Client: The target is leucine-responsive regulatory protein, a bacterial transcription regulator. The site of interest includes a helix, a strand and nearby loops.

Target sequence: MTEIGLDRTDRKILAELQRDGRLSNQELAERVSLSPSPCLRRVRRLEEQGYIKRYAALVDAKKVGLGLLAYVTIRLNKHVGGSHAPMADFHSDVQLWPEVVECYAMSGDMDYLLRIQVEDLAHFSRFAMDTLMLHPAVVDMKSFFALQQIKETTELRV

Starting minibinder, 63 residues: MSEEEREEIRKFYEEALKLYEEWLRRSKNPEMREFLERRKKLVEEAYRKGDLNLPVVFYFEKD

Backbone model:
């Protein structure tokens, strides 16, 4: 643990901020048993060193009308005519698709795994047919739909 | 599972069945059509029986 540059107090700070990123410095200091000044210096160092990469609000997808979560596996054709880098083309194109909130290169029999957050099946169908299946590099896709979200957390135990 | 969650899943199955019909209308590939027909029948039967655990899977393949 000390080999990665985090001490016990740093870990407490990370734990508290992952639960509530809007804590005031005074509230955070109290929770980790520090006075405000040394607490602030530790938080700034954790930010500067990249242990805290950013702060963002987490939005309830159903309340904003994006109630369908899908995972899609993609297989690419690595020899698309006219393109010498179909994987690089796919990587850049996926950045432009607001429906795709995560994209991973996968080990195993598939090339990519996409996490897709959309309104409903009609929205998903338009995206799949009009964007994914029309993409020159895409050979096949397989979609899975989350019917019930049992657990969701962004917290990492440190 | 709550009744509200079961009703949401039921509505999802209803929408999926509409999309299977739409995709069958658009598909020209005989193997894909056969796959879609088999999946549609499974989803229809699960819906009728109230078996809300059958996955809805869309699979597409280009030549």

Consultant: Every structure and outcome here comes from prediction, with nothing measured at the bench. Each trial mutates the incumbent, the best binder so far. Initially that is the starting design, which has no reliable placement on the target.

Client: What happens with methionine in place of Ile9, tyrosine in place of Phe58 and leucine in place of Tyr59?

Consultant: The predicted effect is negative. Neither design docks convincingly, so contacts cannot explain it.

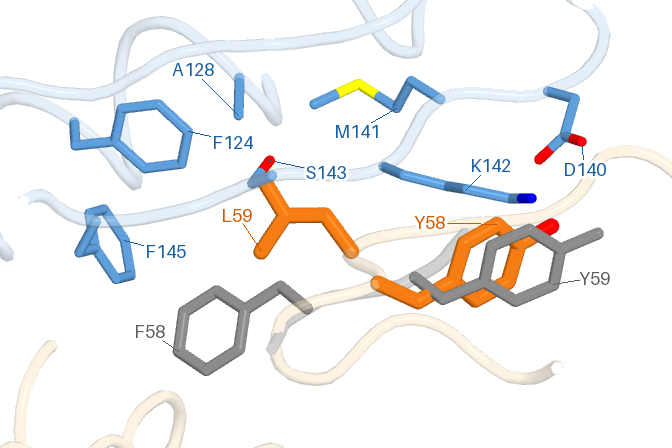
Tyr58 and Leu59 near target Asp140, Lys142 and Phe145, with old side chains gray, new ones orange and target residues blue. Dashes in these pictures mark polar contacts in a single prediction; the discussion ignores those that don't recur across predictions.

Client: And lysine in place of Ala16?

Consultant: This first-helix mutation is disfavored by the calculation, again without a dependable pose to interpret.

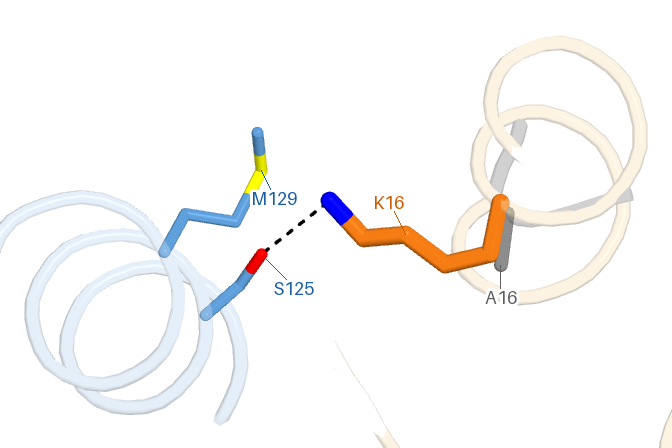
Lysine in place of Ala16 near target Ser125 and Met129, with the old binder overlaid on the new pose.

Client: Phenylalanine in place of Tyr20, isoleucine in place of Val57 and methionine in place of Phe60?

Consultant: Predicted binding is essentially unchanged. Placement remains uncertain, and the starting design stays.

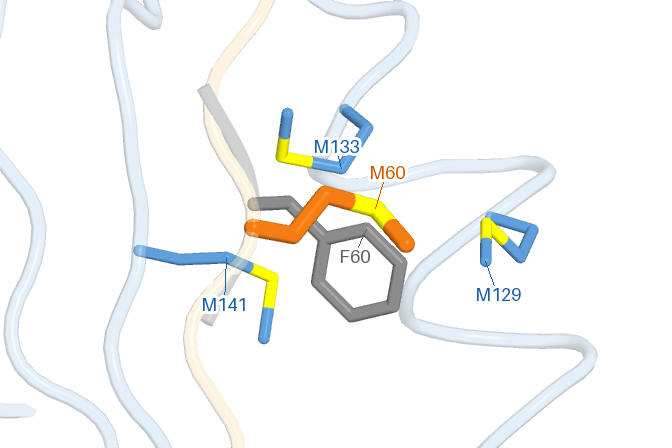
Methionine in place of Phe60 near target Met129, Met133 and Met141.

Client: Phenylalanine in place of Leu19, histidine in place of Asn53 and methionine in place of Phe60?

Consultant: This outperforms in silico and becomes the incumbent. A credible pose emerges: Phe19, on the first helix, rests against target Leu121, Ala122 and Ser125, while loop residue His53 grazes target Leu147. Met60, on the binder's strand, contacts target Ala128, Met133 and Met141, pairing backbones with the last. Covering these largely nonpolar patches plausibly helps, but no mutation earns individual credit.

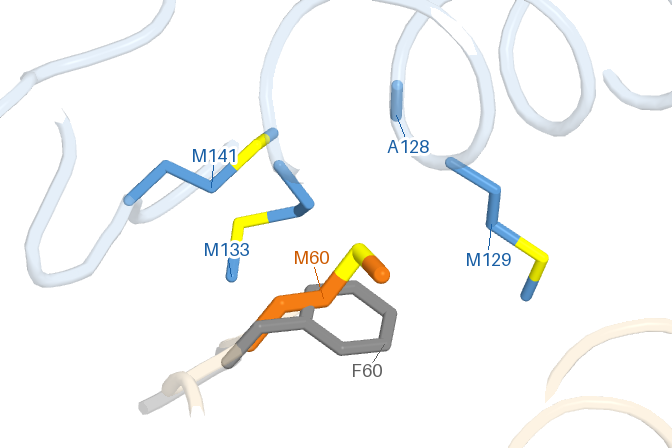
Methionine in place of Phe60 beside target Ala128, Met129, Met133 and Met141.

Client: Isoleucine in place of Leu52, asparagine in place of Phe58 and isoleucine in place of Lys62?

Consultant: Predicted binding is sharply reduced, and the pose becomes unreliable. In the incumbent, Phe58 lies against target Leu121 and Phe145, a surface ill suited to polar asparagine. Binder Lys62, just beyond the strand, hydrogen-bonds to the backbone of target Met133, His135 and Val138, which isoleucine's side chain cannot do.

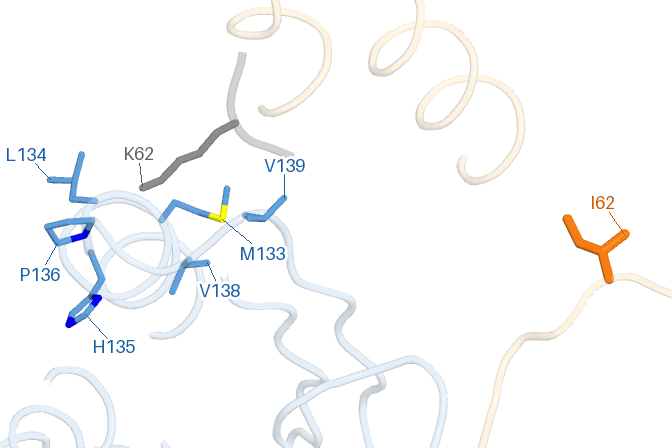
Isoleucine in place of binder Lys62, overlaid on the earlier pose near target Met133, His135 and Val138.

Client: Isoleucine in place of Glu15, glycine in place of Ala16 and histidine in place of Tyr59?

Consultant: The calculation strongly disfavors them, leaving no trustworthy pose. Glu15 and Ala16 ordinarily touch target Leu121, while Tyr59 lies against target Asp140 and Lys142, hydrogen-bonding to the aspartate. Glycine may loosen the helix, and histidine may lack tyrosine's reach.

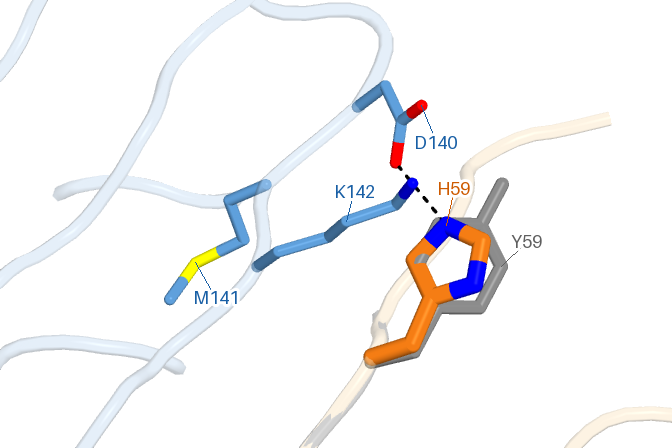
Histidine in place of Tyr59 near target Asp140, Met141 and Lys142.

Client: Leucine in place of Phe19, isoleucine in place of Phe58 and leucine in place of Met60?

Consultant: The set underperforms in silico. Backbone pairing survives, but positions 19 and 58 both lose target Leu121, position 19 also loses target Ala122, and position 60 loses target Ala128. Being hydrophobic seems insufficient without the size and shape to fill this surface.

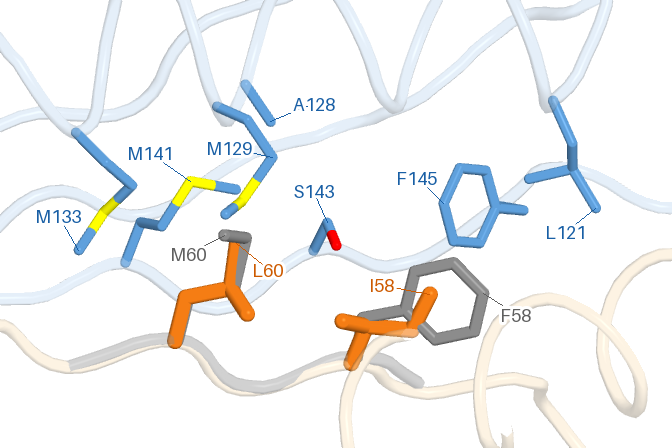
New Leu60 and Ile58 near target Leu121, Ala128, Met141 and Phe145.

Client: What about lysine in place of Glu61?

Consultant: Predicted binding is greatly improved, making this the incumbent. Both side chains at this strand position contact target Asp140, so exchanging negative charge for positive probably relieves repulsion. That apparently outweighs lysine's proximity to positively charged target Arg75.

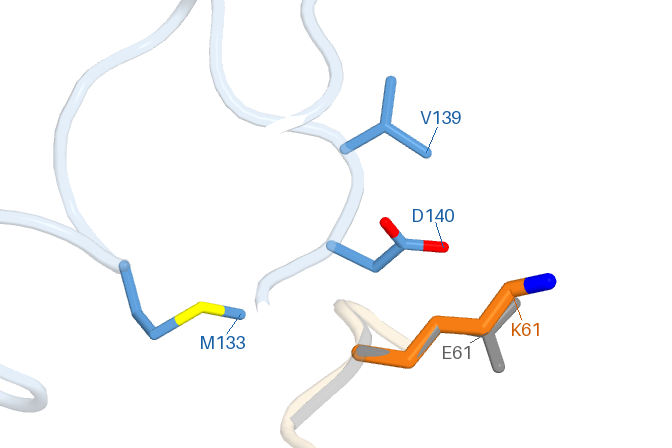
Lysine in place of Glu61 near target Met133, Val139 and Asp140.

Client: Threonine in place of Met32, alanine in place of Glu34 and isoleucine in place of Val57?

Consultant: The predicted effect is positive, and all three carry forward. Positions 32 and 34, on the second helix, make no persistent target contact. Ile57 keeps valine's partners, target Lys142 and Phe144. Elsewhere, binder Trp23 gains target Ala128 and Met141, while binder Phe58 adds a hydrogen bond to target Ser143 but loses target Leu121. The interface seems to resettle, with no single mutation clearly responsible.

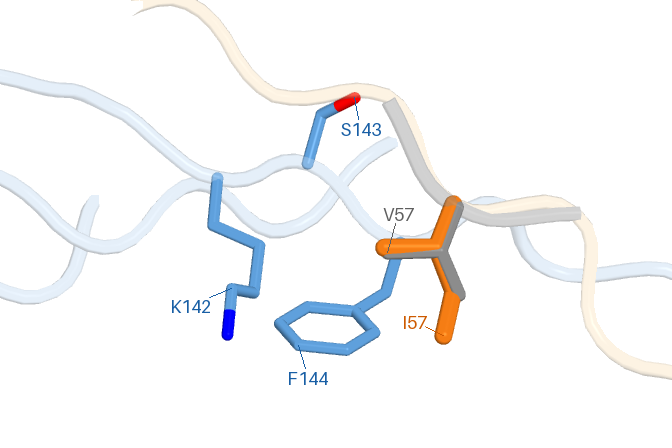
Isoleucine in place of Val57 beside target Lys142, Ser143 and Phe144.

Client: Tyrosine in place of Phe35, valine in place of Tyr59 and tyrosine in place of Lys62?

Consultant: These underperform badly in silico, and placement becomes uncertain. The incumbent's Phe35 and Tyr59 both lean on target Lys142. Disturbing that aromatic packing could hurt, as could removing the amine with which binder Lys62 holds the target loop.

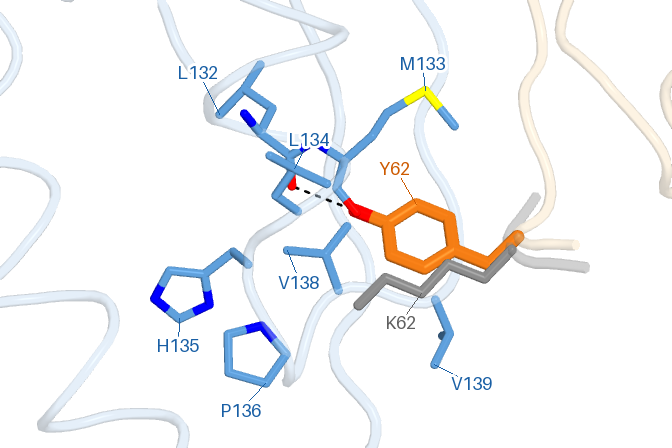
Tyrosine in place of binder Lys62 near target Met133, His135 and Val138.

Client: Valine in place of Glu5, tyrosine in place of Trp23 and valine in place of Phe58?

Consultant: The predicted effect is strongly negative. Trp23, on the first helix, spans target Phe124, Ala128, Met129 and Met141 and hydrogen-bonds to target Ser125; the smaller tyrosine retains only Met129. Val5 contacts target Gln148 and Val58 keeps target Phe145, so losing tryptophan is the likeliest cause, though not an isolated one.

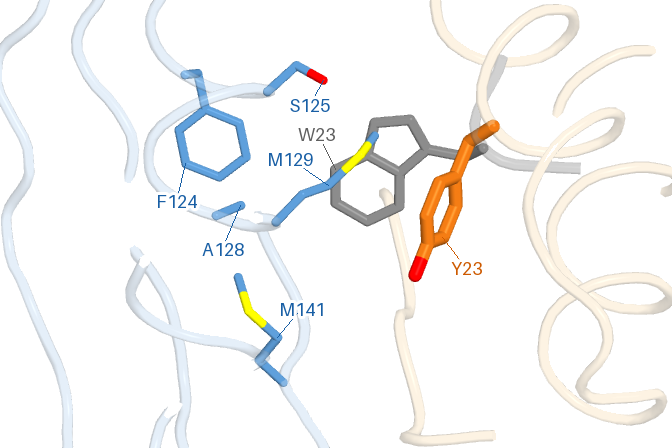
Tyrosine in place of Trp23 near target Phe124, Ser125, Ala128, Met129 and Met141.

Client: Isoleucine in place of Leu52, alone?

Consultant: Predicted binding is about the same, so Leu52 stays. Either loop residue merely brushes target Leu147, suggesting that the earlier loss involving Ile52 stems from its companions, Asn58 or Ile62.

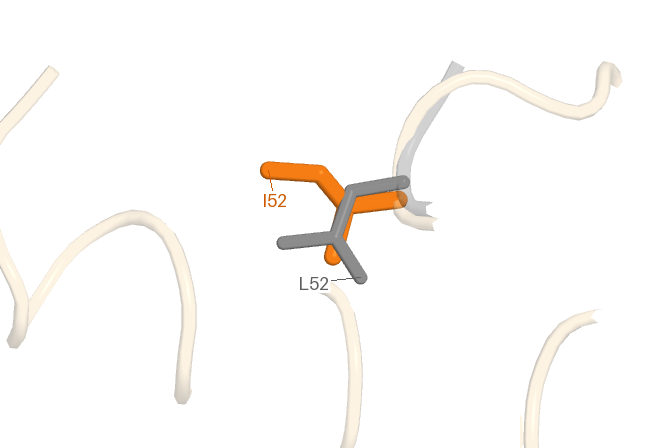
Isoleucine in place of Leu52, with no target residue near enough to draw.

Client: Arginine in place of Glu8, glycine in place of Glu15 and serine in place of Val56?

Consultant: They are heavily disfavored by the calculation, with no convincing pose. Glu8 forms a salt bridge with the target's own Lys62, which arginine would tend to repel. Serine is a poorer match than valine for target Phe145, and glycine may weaken the helix.

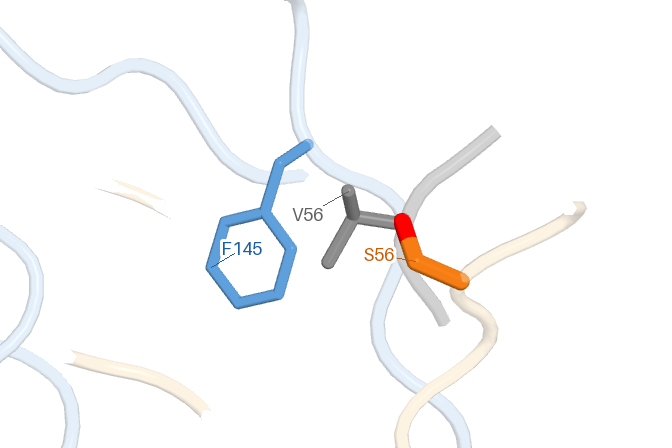
Serine in place of Val56 near target Phe145.

Client: Aspartate in place of Glu8, methionine in place of Phe12 and methionine in place of Leu52?

Consultant: Predicted binding is reduced. The shorter aspartate loses the salt bridge. Met12, on the first helix, keeps target Phe145 and Leu147 but gives up target Leu68 and Leu121. Met52 remains peripheral.

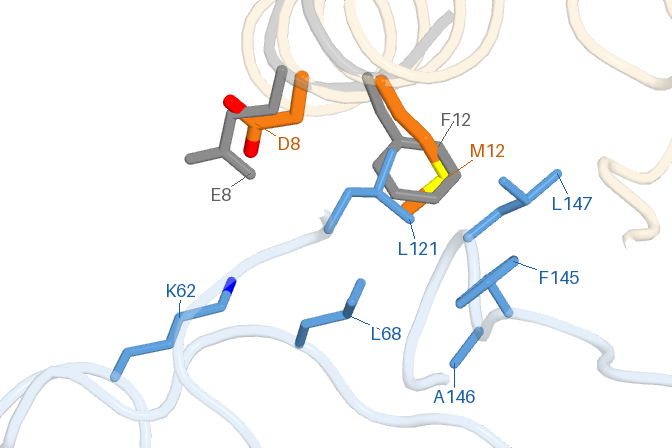
New Met12 and Asp8 near target Lys62, Leu68, Leu121 and Phe145.

Client: Leucine in place of Trp23, lysine in place of Tyr59 and tryptophan in place of Lys62?

Consultant: The predicted effect is large and negative, and docking becomes doubtful. Leucine probably cannot cover Trp23's patch, Lys59 would add positive charge beside target Lys142, and Trp62 lacks lysine's loop-binding amine.

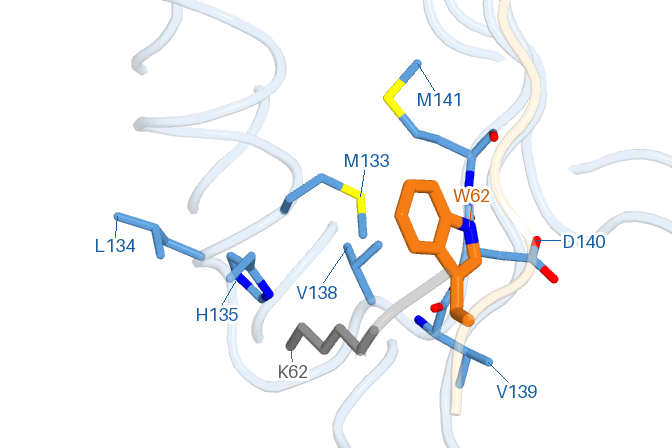
Tryptophan in place of binder Lys62, overlaid on the earlier pose near target Met133, His135 and Val138.

Client: Methionine in place of Ile57, histidine in place of Lys61 and arginine in place of Lys62?

Consultant: This substantially underperforms in silico, although most contacts persist, including both at position 57. Arg62 still hydrogen-bonds to the target loop but shifts its packing from target Met133 and Val138 to Val139. Mostly neutral His61 may complement target Asp140 less well. The contacts only partly explain so large a drop.

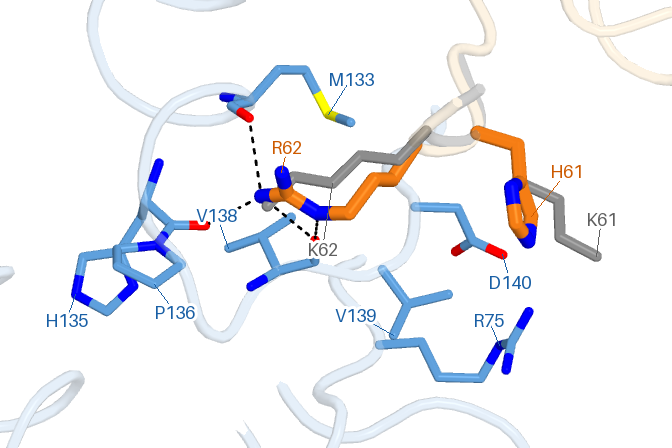
New Arg62 and His61 near target Arg75, Met133, Val139 and Asp140.

Client: Alanine in place of Ile57, leucine in place of Tyr59 and arginine in place of Lys62?

Consultant: Predicted binding falls steeply, with no dependable pose. Smaller side chains at 57 and 59 probably cover less of target Asp140, Lys142 and Phe144. Arginine's share cannot be separated.

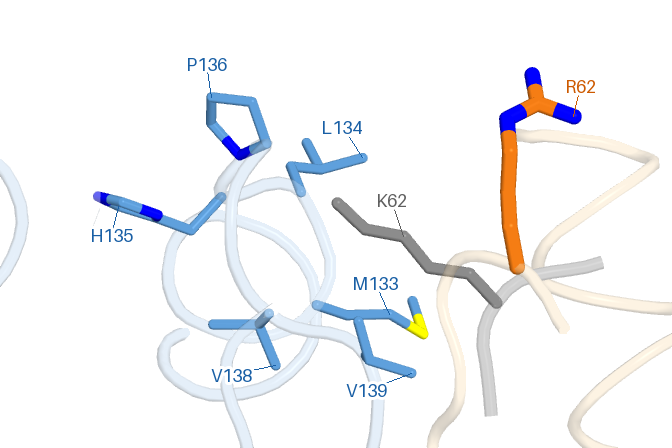
Arginine in place of binder Lys62 near target Met133, His135 and Val138.

Client: Tryptophan in place of Phe12, isoleucine in place of Phe35 and alanine in place of Phe58?

Consultant: The calculation strongly disfavors this combination. Trp12 retains phenylalanine's partners, but Ile35 loses target Lys142, and Ala58 loses target Phe145 despite keeping its backbone bonds. Binder Glu8's salt bridge also disappears. Strand pairing appears to need side-chain support.

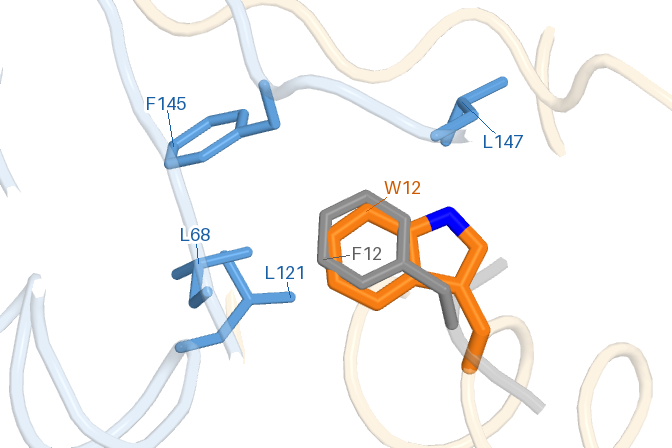
Tryptophan in place of Phe12 near target Leu68, Leu121, Phe145 and Leu147.

Client: Methionine in place of Phe12, by itself?

Consultant: The predicted effect is negative. Contact with target Leu68 and Leu121 again disappears, suggesting that a broad ring fills this hydrophobic patch better than a slender chain.

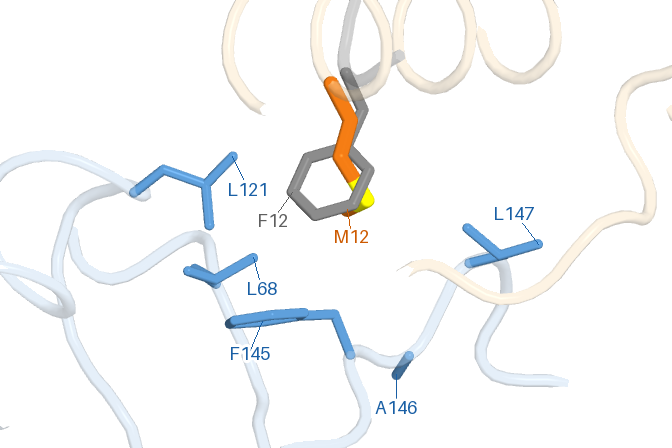
Methionine in place of Phe12 near target Leu68, Leu121, Phe145 and Leu147.

Client: Which design is best overall?

Consultant: The incumbent carrying Phe19, Thr32, Ala34, His53, Ile57, Met60 and Lys61. It far outperforms the start in silico, with a confidently predicted interface.

Its sequence: MSEEEREEIRKFYEEALKFYEEWLRRSKNPETRAFLERRKKLVEEAYRKGDLHLPVIFYMKKD

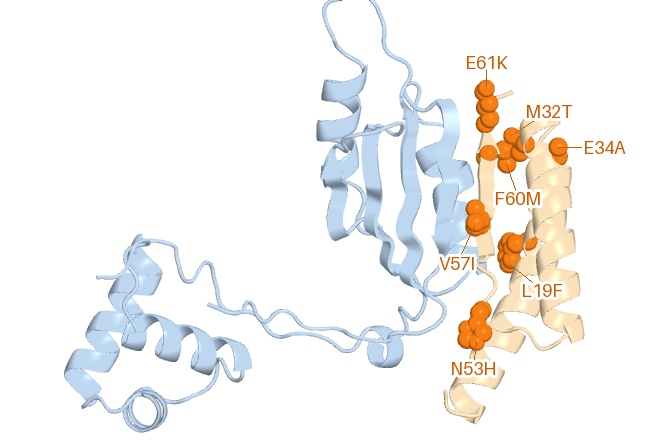
The final complex, with target pale blue, binder pale orange and side chains differing from the start as orange spheres.

Client: So what does this target want from a binder?

Consultant: The predictions favor a strand and adjoining loop whose positions 58, 60 and 62 pair backbones with target Ser143, Met141 and Val139. Side chains reinforce it: Val56 and Phe58 against target Phe145, Ile57 and Tyr59 around target Lys142 with help from binder Phe35, and flexible Met60 against target Met129 and Met133.

They also favor large aromatics along the first helix: Phe12 reaching target Leu68 and Leu121, and Phe19 and Trp23 covering the target helix. Among charged residues, they prefer Lys61 beside target Asp140, Glu8 opposite target Lys62, and binder Lys62 against the target loop's backbone.

The clearest things to avoid are glutamate at 61 and methionine at 12, since single mutations isolate both. Combined mutations argue, less directly, against shrinking Trp23, Phe58 or Tyr59, replacing binder Lys62, or putting glycine in the first helix.